A three-helix minibinder against a DUF2299 protein

The binder covers a surface of β-strands and flanking loops on a DUF2299 domain-containing protein from Sulfolobaceae. Aliphatic and aromatic side chains lie along the strands, interspersed with polar and charged groups.

Target sequence: MFDKSVDKQIEDWLRELGLVASRPPQAKEFFHVVATPPQGGPTISVVRVNDSSKFYIIAMGIGIHPTHVSALMALNREERIKFIIDLQLEALRYGVDFVALPPNQEIPNVIQVSKPIFIDGLTANEFINTLLNVRNAGVSIMLKFTQRFGPYEPQQQTSLKYT

Starting binder, 74 residues: MSAEEFLAGILIALAQKFAEGNPRIAELLDQAYERGYMAARVAKGEVTPEEAEELYRELEELADEFGEEYNRRQ

Predicted starting complex, target first:
């Protein structure tokens, strides 16, 4: 049986990690909180899409800076594919899922890393480790852009526009 | 990242993870890919507000279908 007290437990764990949790004002999901480090830095979403879902998704969206989009466009096809595969390998290294948006395009605008946590496996340890792995994968991807193309880090994005 | 992009990305990730050996989830993945293309257009401001609302409802329906299929397999 799913219980909204689990949603509260998620918020409590985020607070214990020293993260500021807030609901995006335009959020449409049944449960959506954005965890933000108090000093600034990458933000992470924790969502449950609908009331009956038996899992949470921890996700981070990475908007690719226009300068880096231009740099990707300037690569030949072989080098571009190699670079995108390297990003996918970073997600695999951290055991998280990778999606490029729009899908099936040579040049993505957004990369999303994510991992589900099913409620029957939800513990503080599982939540914290998953959150850190998603965050670390996202940071690693941002660093890959900087390493290859120089300083203009991909923009940190939530599921909703910054407002 | 728009709400449409975020939800489409989540659905693609979930469907990719569970599609092997499940033709119904593989069909949901195909539908999620198509909505992901549309979500990128929403993010660029290339659709009307009414079209964006319809896209989000379609994504919610896909999320419900995924949840039902996942639970059936449990």
């Amino acid at each position: 049986m799913f219980d909204k007290s689990v949603d509260k437990q998620i918020e409590d764990w985020l607070r214990e990690l020293g993260l500021v949790a807030s609901r995006p004002p335009q959020a449409k999901e049944f449960f959506h909180v954005v965890a933000t480090p108090p000093q600034g830095g990458p933000t992470i979403s924790v969502v449950r899409v609908n009331d009956s879902s038996k899992f949470y998704i921890i996700a981070m969206g990475i908007g690719i800076h226009p300068t880096h989009v231009s740099a990707l466009m300037a690569l030949n096809r072989e080098e571009r594919i190699k670079f995108i595969i390297d990003l996918q390998l970073e997600a695999l290294r951290y055991g998280v899922d990778f999606v490029a948006l729009p899908p099936n395009q040579e040049i993505p605008n957004v990369i999303q890393v994510s991992k589900p946590i099913f409620i029957d496996g939800l513990t503080a340890n599982e939540f914290i480790n998953t959150l850190l792995n998603v965050r670390n994968a996202g940071v690693s991807i941002m660093l890959k852009f900087t390493q290859r193309f120089g300083p203009y880090e991909p923009q940190q994005q939530t599921s909703l526009k910054y407002t | 990242m728009s709400a449409e992009e975020f939800l489409a990305g989540i659905l693609i990730a979930l469907a990719q993870k569970f599609a092997e050996g499940n033709p119904r989830i593989a069909e949901l993945l195909d539908q999620a890919y198509e909505r992901g293309y549309m979500a990128a257009r929403v993010a660029k401001g290339e659709v009307t507000p009414e079209e964006a609302e319809e896209l989000y409802r379609e994504l919610e329906e896909l999320a419900d279908e995924f949840g039902e299929e996942y639970n059936r397999r449990q």

All structures and binding outcomes here are computed rather than measured. Each trial is compared with the parent sequence, the best design up to that point.

Bearing G9N and A13V, the binder is predicted to bind far less strongly. In the parent's first helix, G9 grazes target V99, L101 and Q112, and A13 rests against target D97. Both replacements add bulk and may crowd the interface, but the variant cannot be placed reliably.

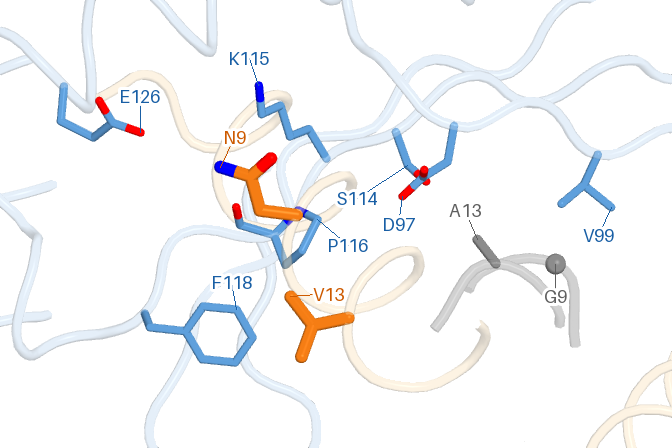
G9N and A13V overlaid on the parent's pose near target D97 and V99, with old side chains gray, new ones orange and target residues blue. The close-ups each come from a single predicted structure, whose polar contacts are dashed; the description keeps to bonds found in a majority of the models.

The I10L, I12D, A40I variant shows greatly reduced predicted binding, and its pose is uncertain. Binder I10 normally meets target I57, I12 meets V99 and P103, and A40 meets P102. Putting a carboxylate against nonpolar groups at position 12 is one plausible cost.

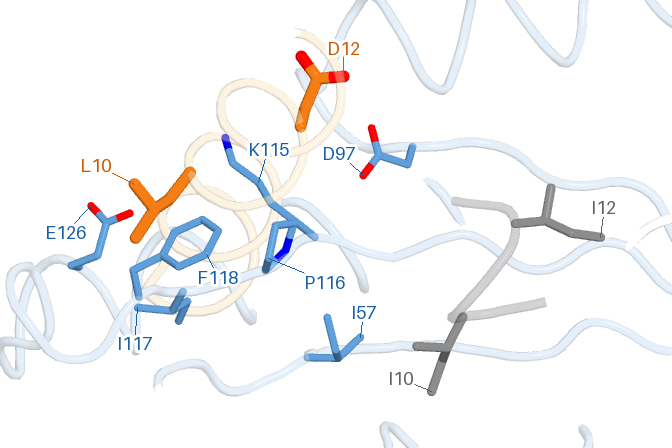
I12D and I10L overlaid on the parent's pose, with target I57, D97 and P116.

If F6S and G9S are introduced, binding is expected to weaken sharply. The binder's F6 ring lies among target H32, S45, V47 and A59, a space serine could hardly fill, while position 9 gains a side chain. No dependable pose emerges to separate these effects.

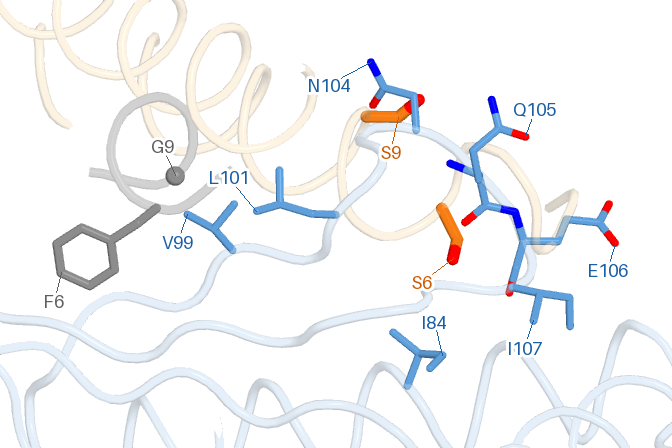
F6S and G9S overlaid on the parent's pose, with target V99 and L101.

The trial of E4L, I10Y and N71F comes out far behind the parent in predicted binding, without a convincing pose. Binder E4 and N71 only brush target K28 and K54. I10 is more closely engaged, and tyrosine may be too large for its place against target I57.

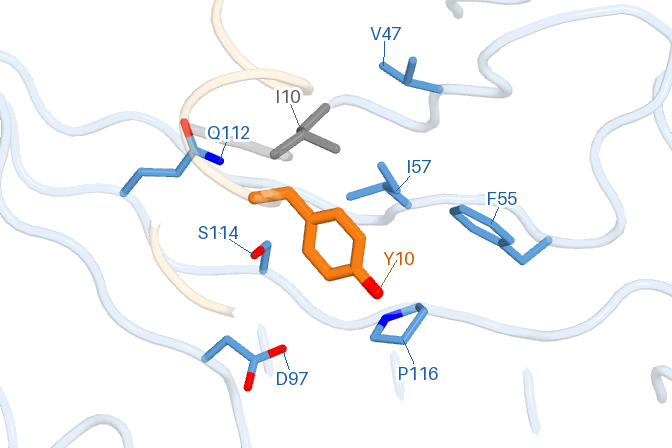
I10Y with target V47, F55 and I57.

With A3K, F6W and Y70E, the modelled binder holds the target far less strongly and has no well-defined placement. Binder A3 merely skims target L160. Tryptophan may overfill the F6 site, while glutamate removes the Y70 ring that lay against target F118.

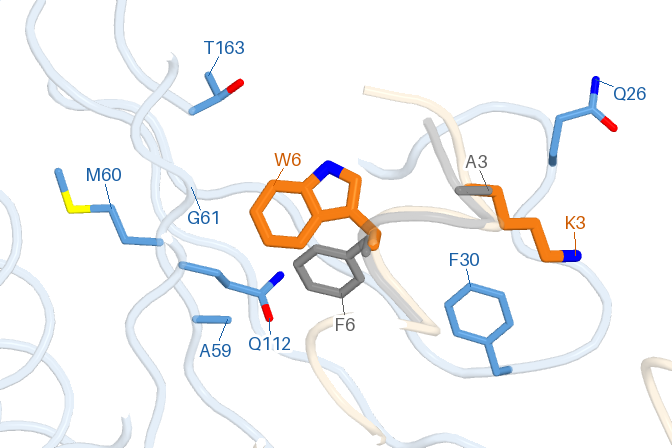
F6W and A3K with target F30, A59 and Q112.

The E4D, E60R variant shows reduced predicted binding. Both binder glutamates had lightly touched target K28. D4 now forms a salt bridge with it, and R60 reaches target V49 and makes a backbone hydrogen bond with N50. However, the pose shifts and binder M1 leaves target G61 and Q157, which may offset these gains.

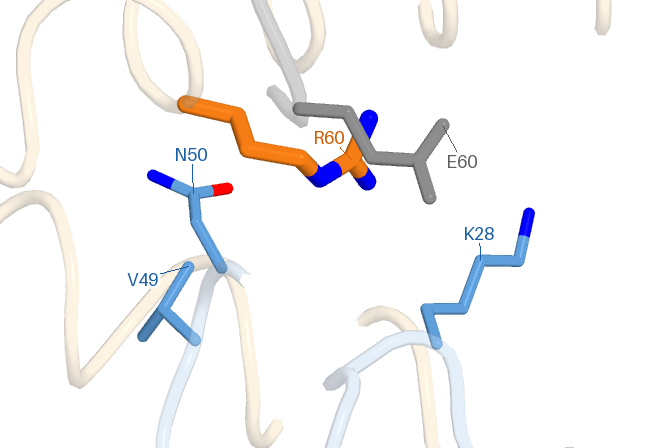
E60R with target K28, V49 and N50.

Introducing E5D, I10L and F18L is predicted to weaken binding greatly. The shorter D5 scarcely reaches target L101, and L18 gives up the phenylalanine's contact with target F118. L10 still meets target I57, but the backbone hydrogen bonds from binder positions 6 and 10 to target Q112 disappear. Even conservative changes seem able to loosen this helix's fit.

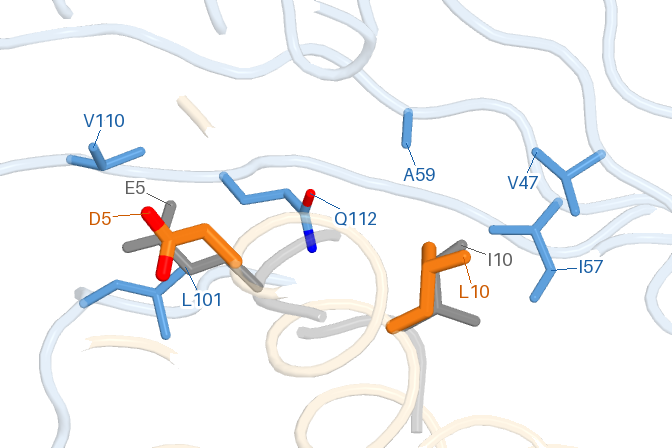
I10L and E5D with target I57, L101 and Q112.

Tested together, Y37V and V47G come out ahead in predicted binding, and the variant becomes the parent. In the second helix, V37 keeps the tyrosine's contact with target P103 but loses its hydrogen bond there and its contact with Q105. Binder position 47 lies in a loop with no lasting target contact before or after. The contacts do not explain the gain.

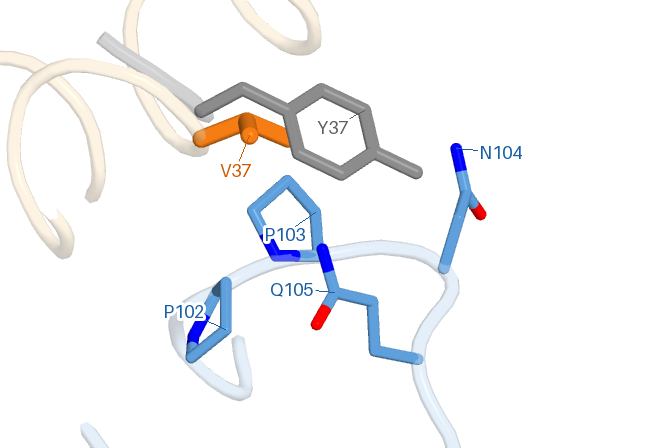
Y37V with target P103 and Q105.

Bearing E4Q and E60M, the binder is predicted to bind more strongly, and both mutations are kept. Where E60 only skirted target K28, M60 lies against K28 and V49, suggesting that a flexible nonpolar chain suits this spot. Q4 lightly touches target T163, and binder M1 and A3 gain backbone hydrogen bonds with target K161. Either mutation could be responsible.

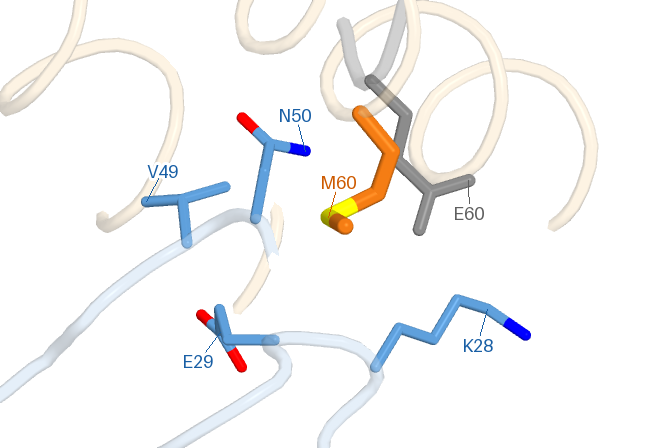
E60M with target K28 and V49.

The Q4E, F6Y, G9N variant shows a large drop in predicted binding. Position 4 still just reaches target T163. Y6 keeps most of the phenylalanine's neighbours but loses target H32, and N9 presses more closely on target V99, L101 and Q112. The backbone hydrogen bonds from binder positions 6 and 10 to Q112 vanish, suggesting that added bulk unseats the helix.

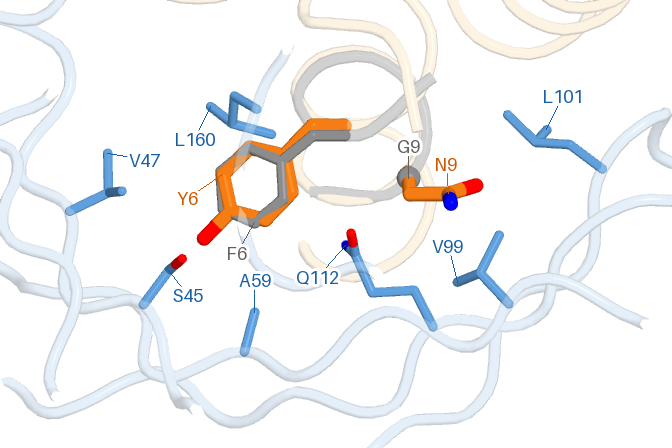
F6Y and G9N with target A59, V99, L101 and Q112.

If A19K and A63F are introduced, predicted binding stays about the same, and neither is adopted. Binder position 19 remains clear of the target. F63 meets target V49 as alanine did, while binder M60 loses target K28, so the larger ring seems to add little overall.

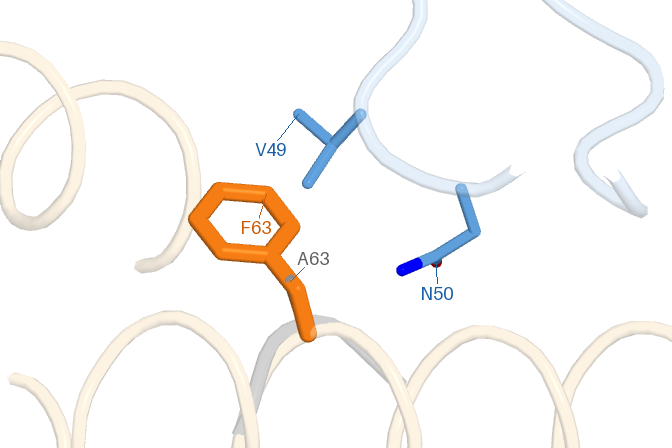
A63F with target V49 and N50.

The combination of F6L, I10D and G36T should fall far behind the parent, with no trustworthy pose predicted. It removes the ring at binder position 6, puts a charge where I10 met target I57, and enlarges G36, which skims target L101 to P103. Any of these could contribute.

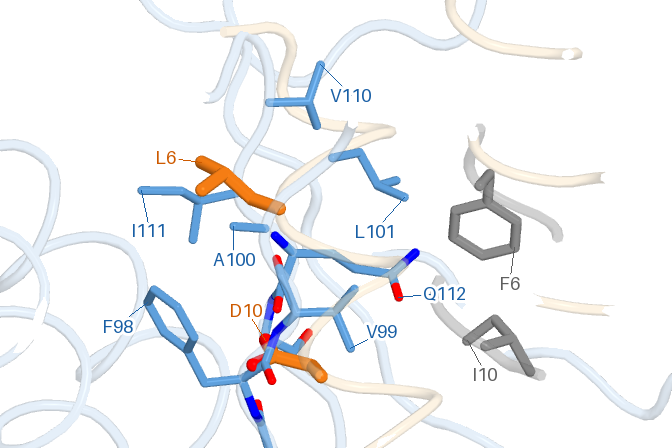
F6L and I10D overlaid on the parent's pose, with target V99, L101 and Q112.

Carrying S2H and Y56K, the binder is expected to bind less strongly. H2 loses the serine's faint contacts with target L160 and K161. Binder Y56 had lain against target K28 and Y162 and hydrogen-bonded to the K28 backbone, whereas K56 pairs with target E29. That salt bridge apparently cannot offset the losses, which include binder M1's contacts with target G61, Q112 and L160.

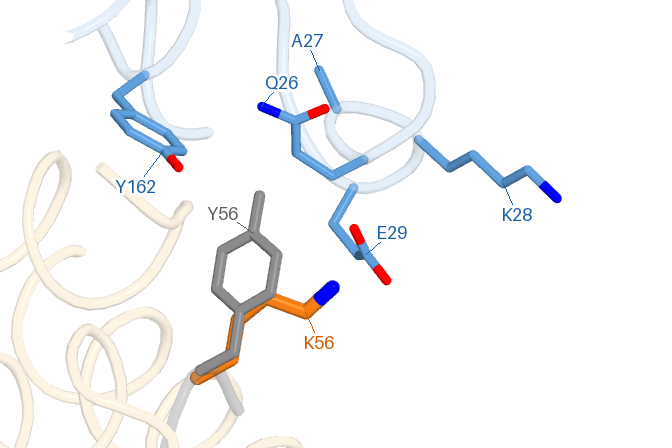
Y56K with target K28, E29 and Y162.

The S2G, G9K variant shows much poorer predicted binding and cannot be positioned with confidence. Binder S2 has only marginal contacts to lose. The likelier cause is lysine at position 9, where even glycine already reaches target V99, L101 and Q112.

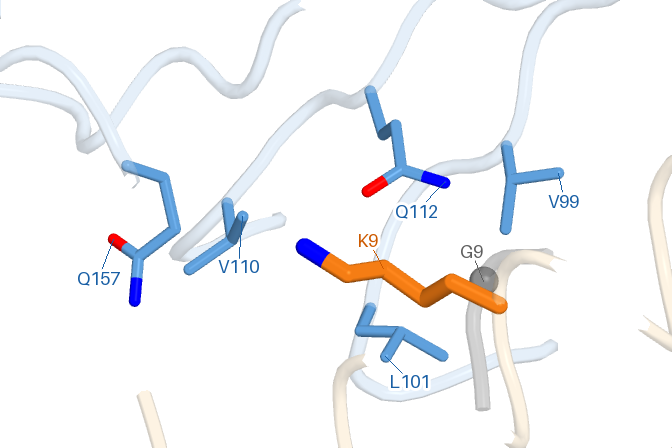
G9K with target V99, L101 and Q112.

With Q16E and G36A introduced, binding is expected to stay about level, and the parent stands. E16 loses the glutamine's slight contact with target F98. A36 settles against target P103 as binder I12 leaves it, so one nonpolar contact may simply replace another.

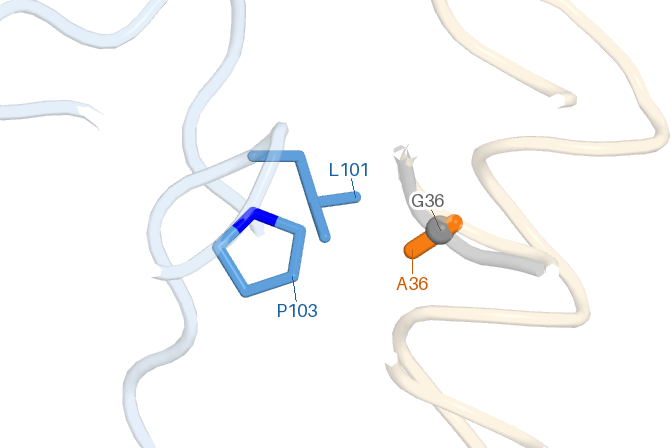
G36A with target L101 and P103.

The trial of A19K, A63F and G67H comes out ahead in predicted binding, and all three are carried forward. K19 again makes no contact, and F63 still meets target V49. Whereas G67 did not engage the target, H67 hydrogen-bonds to target N50 and S53 and lies against F55, and binder N71 gains a hydrogen bond to the target S52 backbone. Since A19K and A63F together were neutral, G67H makes the difference in this background, probably because histidine offers polar atoms to the loop and a flat ring to F55.

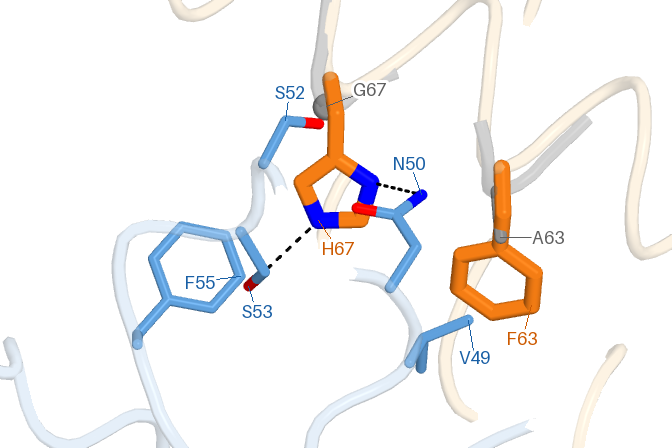
G67H and A63F with target V49, N50, S53 and F55.

Bearing L7Q and K17Q, the binder is predicted to bind less strongly. Q7 exchanges the leucine's nonpolar contact with target F30 for a hydrogen bond to target E29. Q17 cannot keep the lysine's salt bridge with target D97 and retains only slight contact with P116. Both losses could matter, and regained backbone hydrogen bonds to target Q112 do not appear to compensate.

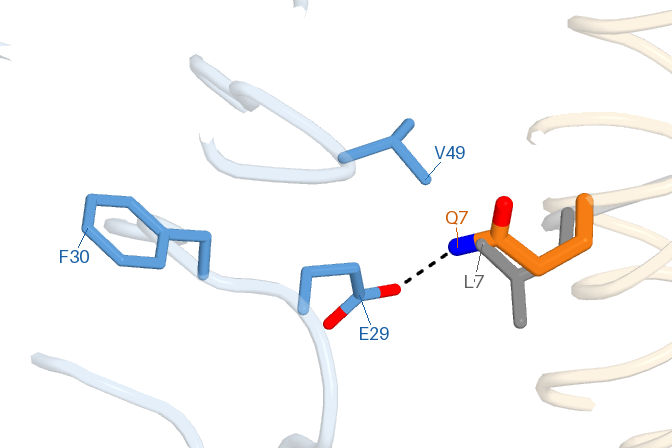
L7Q with target E29, F30 and V49.

The best design carries E4Q, A19K, Y37V, V47G, E60M, A63F and G67H. It is predicted to bind far better than the starting binder, with a confidently modelled interface.

Final sequence: MSAQEFLAGILIALAQKFKEGNPRIAELLDQAYERGVMAARVAKGEGTPEEAEELYRELMELFDEFHEEYNRRQ

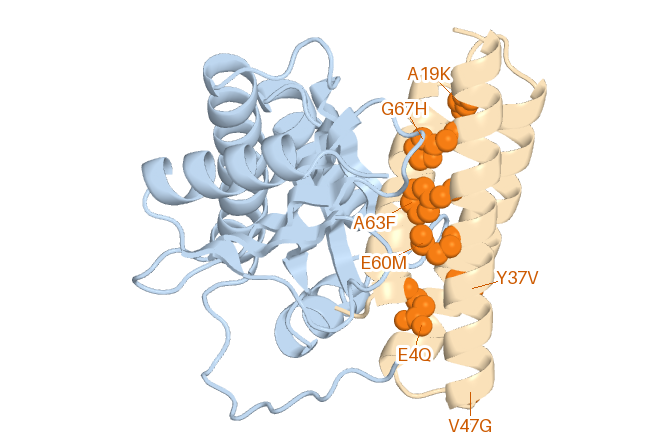
The final complex, with the target pale blue, the binder pale orange and side chains that differ from the start as orange spheres.

Against this target, the predictions favor a closely fitted first helix. It has phenylalanine at binder position 6 against target H32, S45, V47 and A59, glycine at 9 beside Q112, and isoleucine at 10 against I57. Every variant altering these positions fares far worse, although each carries more than one mutation. Nonpolar binder L7, I12 and L14 cover target F30, V99 and F55, while K17 supplies a positive charge for target D97.

In the second helix, binder Y33, V37 and A40 offer nonpolar surface to target P102 and P103. In the third, the predictions favor methionine at 60 against target V49 and, most clearly, histidine at 67 beside target N50, S53 and F55. They argue against adding bulk at position 9, changing the ring at 6, or trading established nonpolar contacts for polar ones, even when a new salt bridge or hydrogen bond results.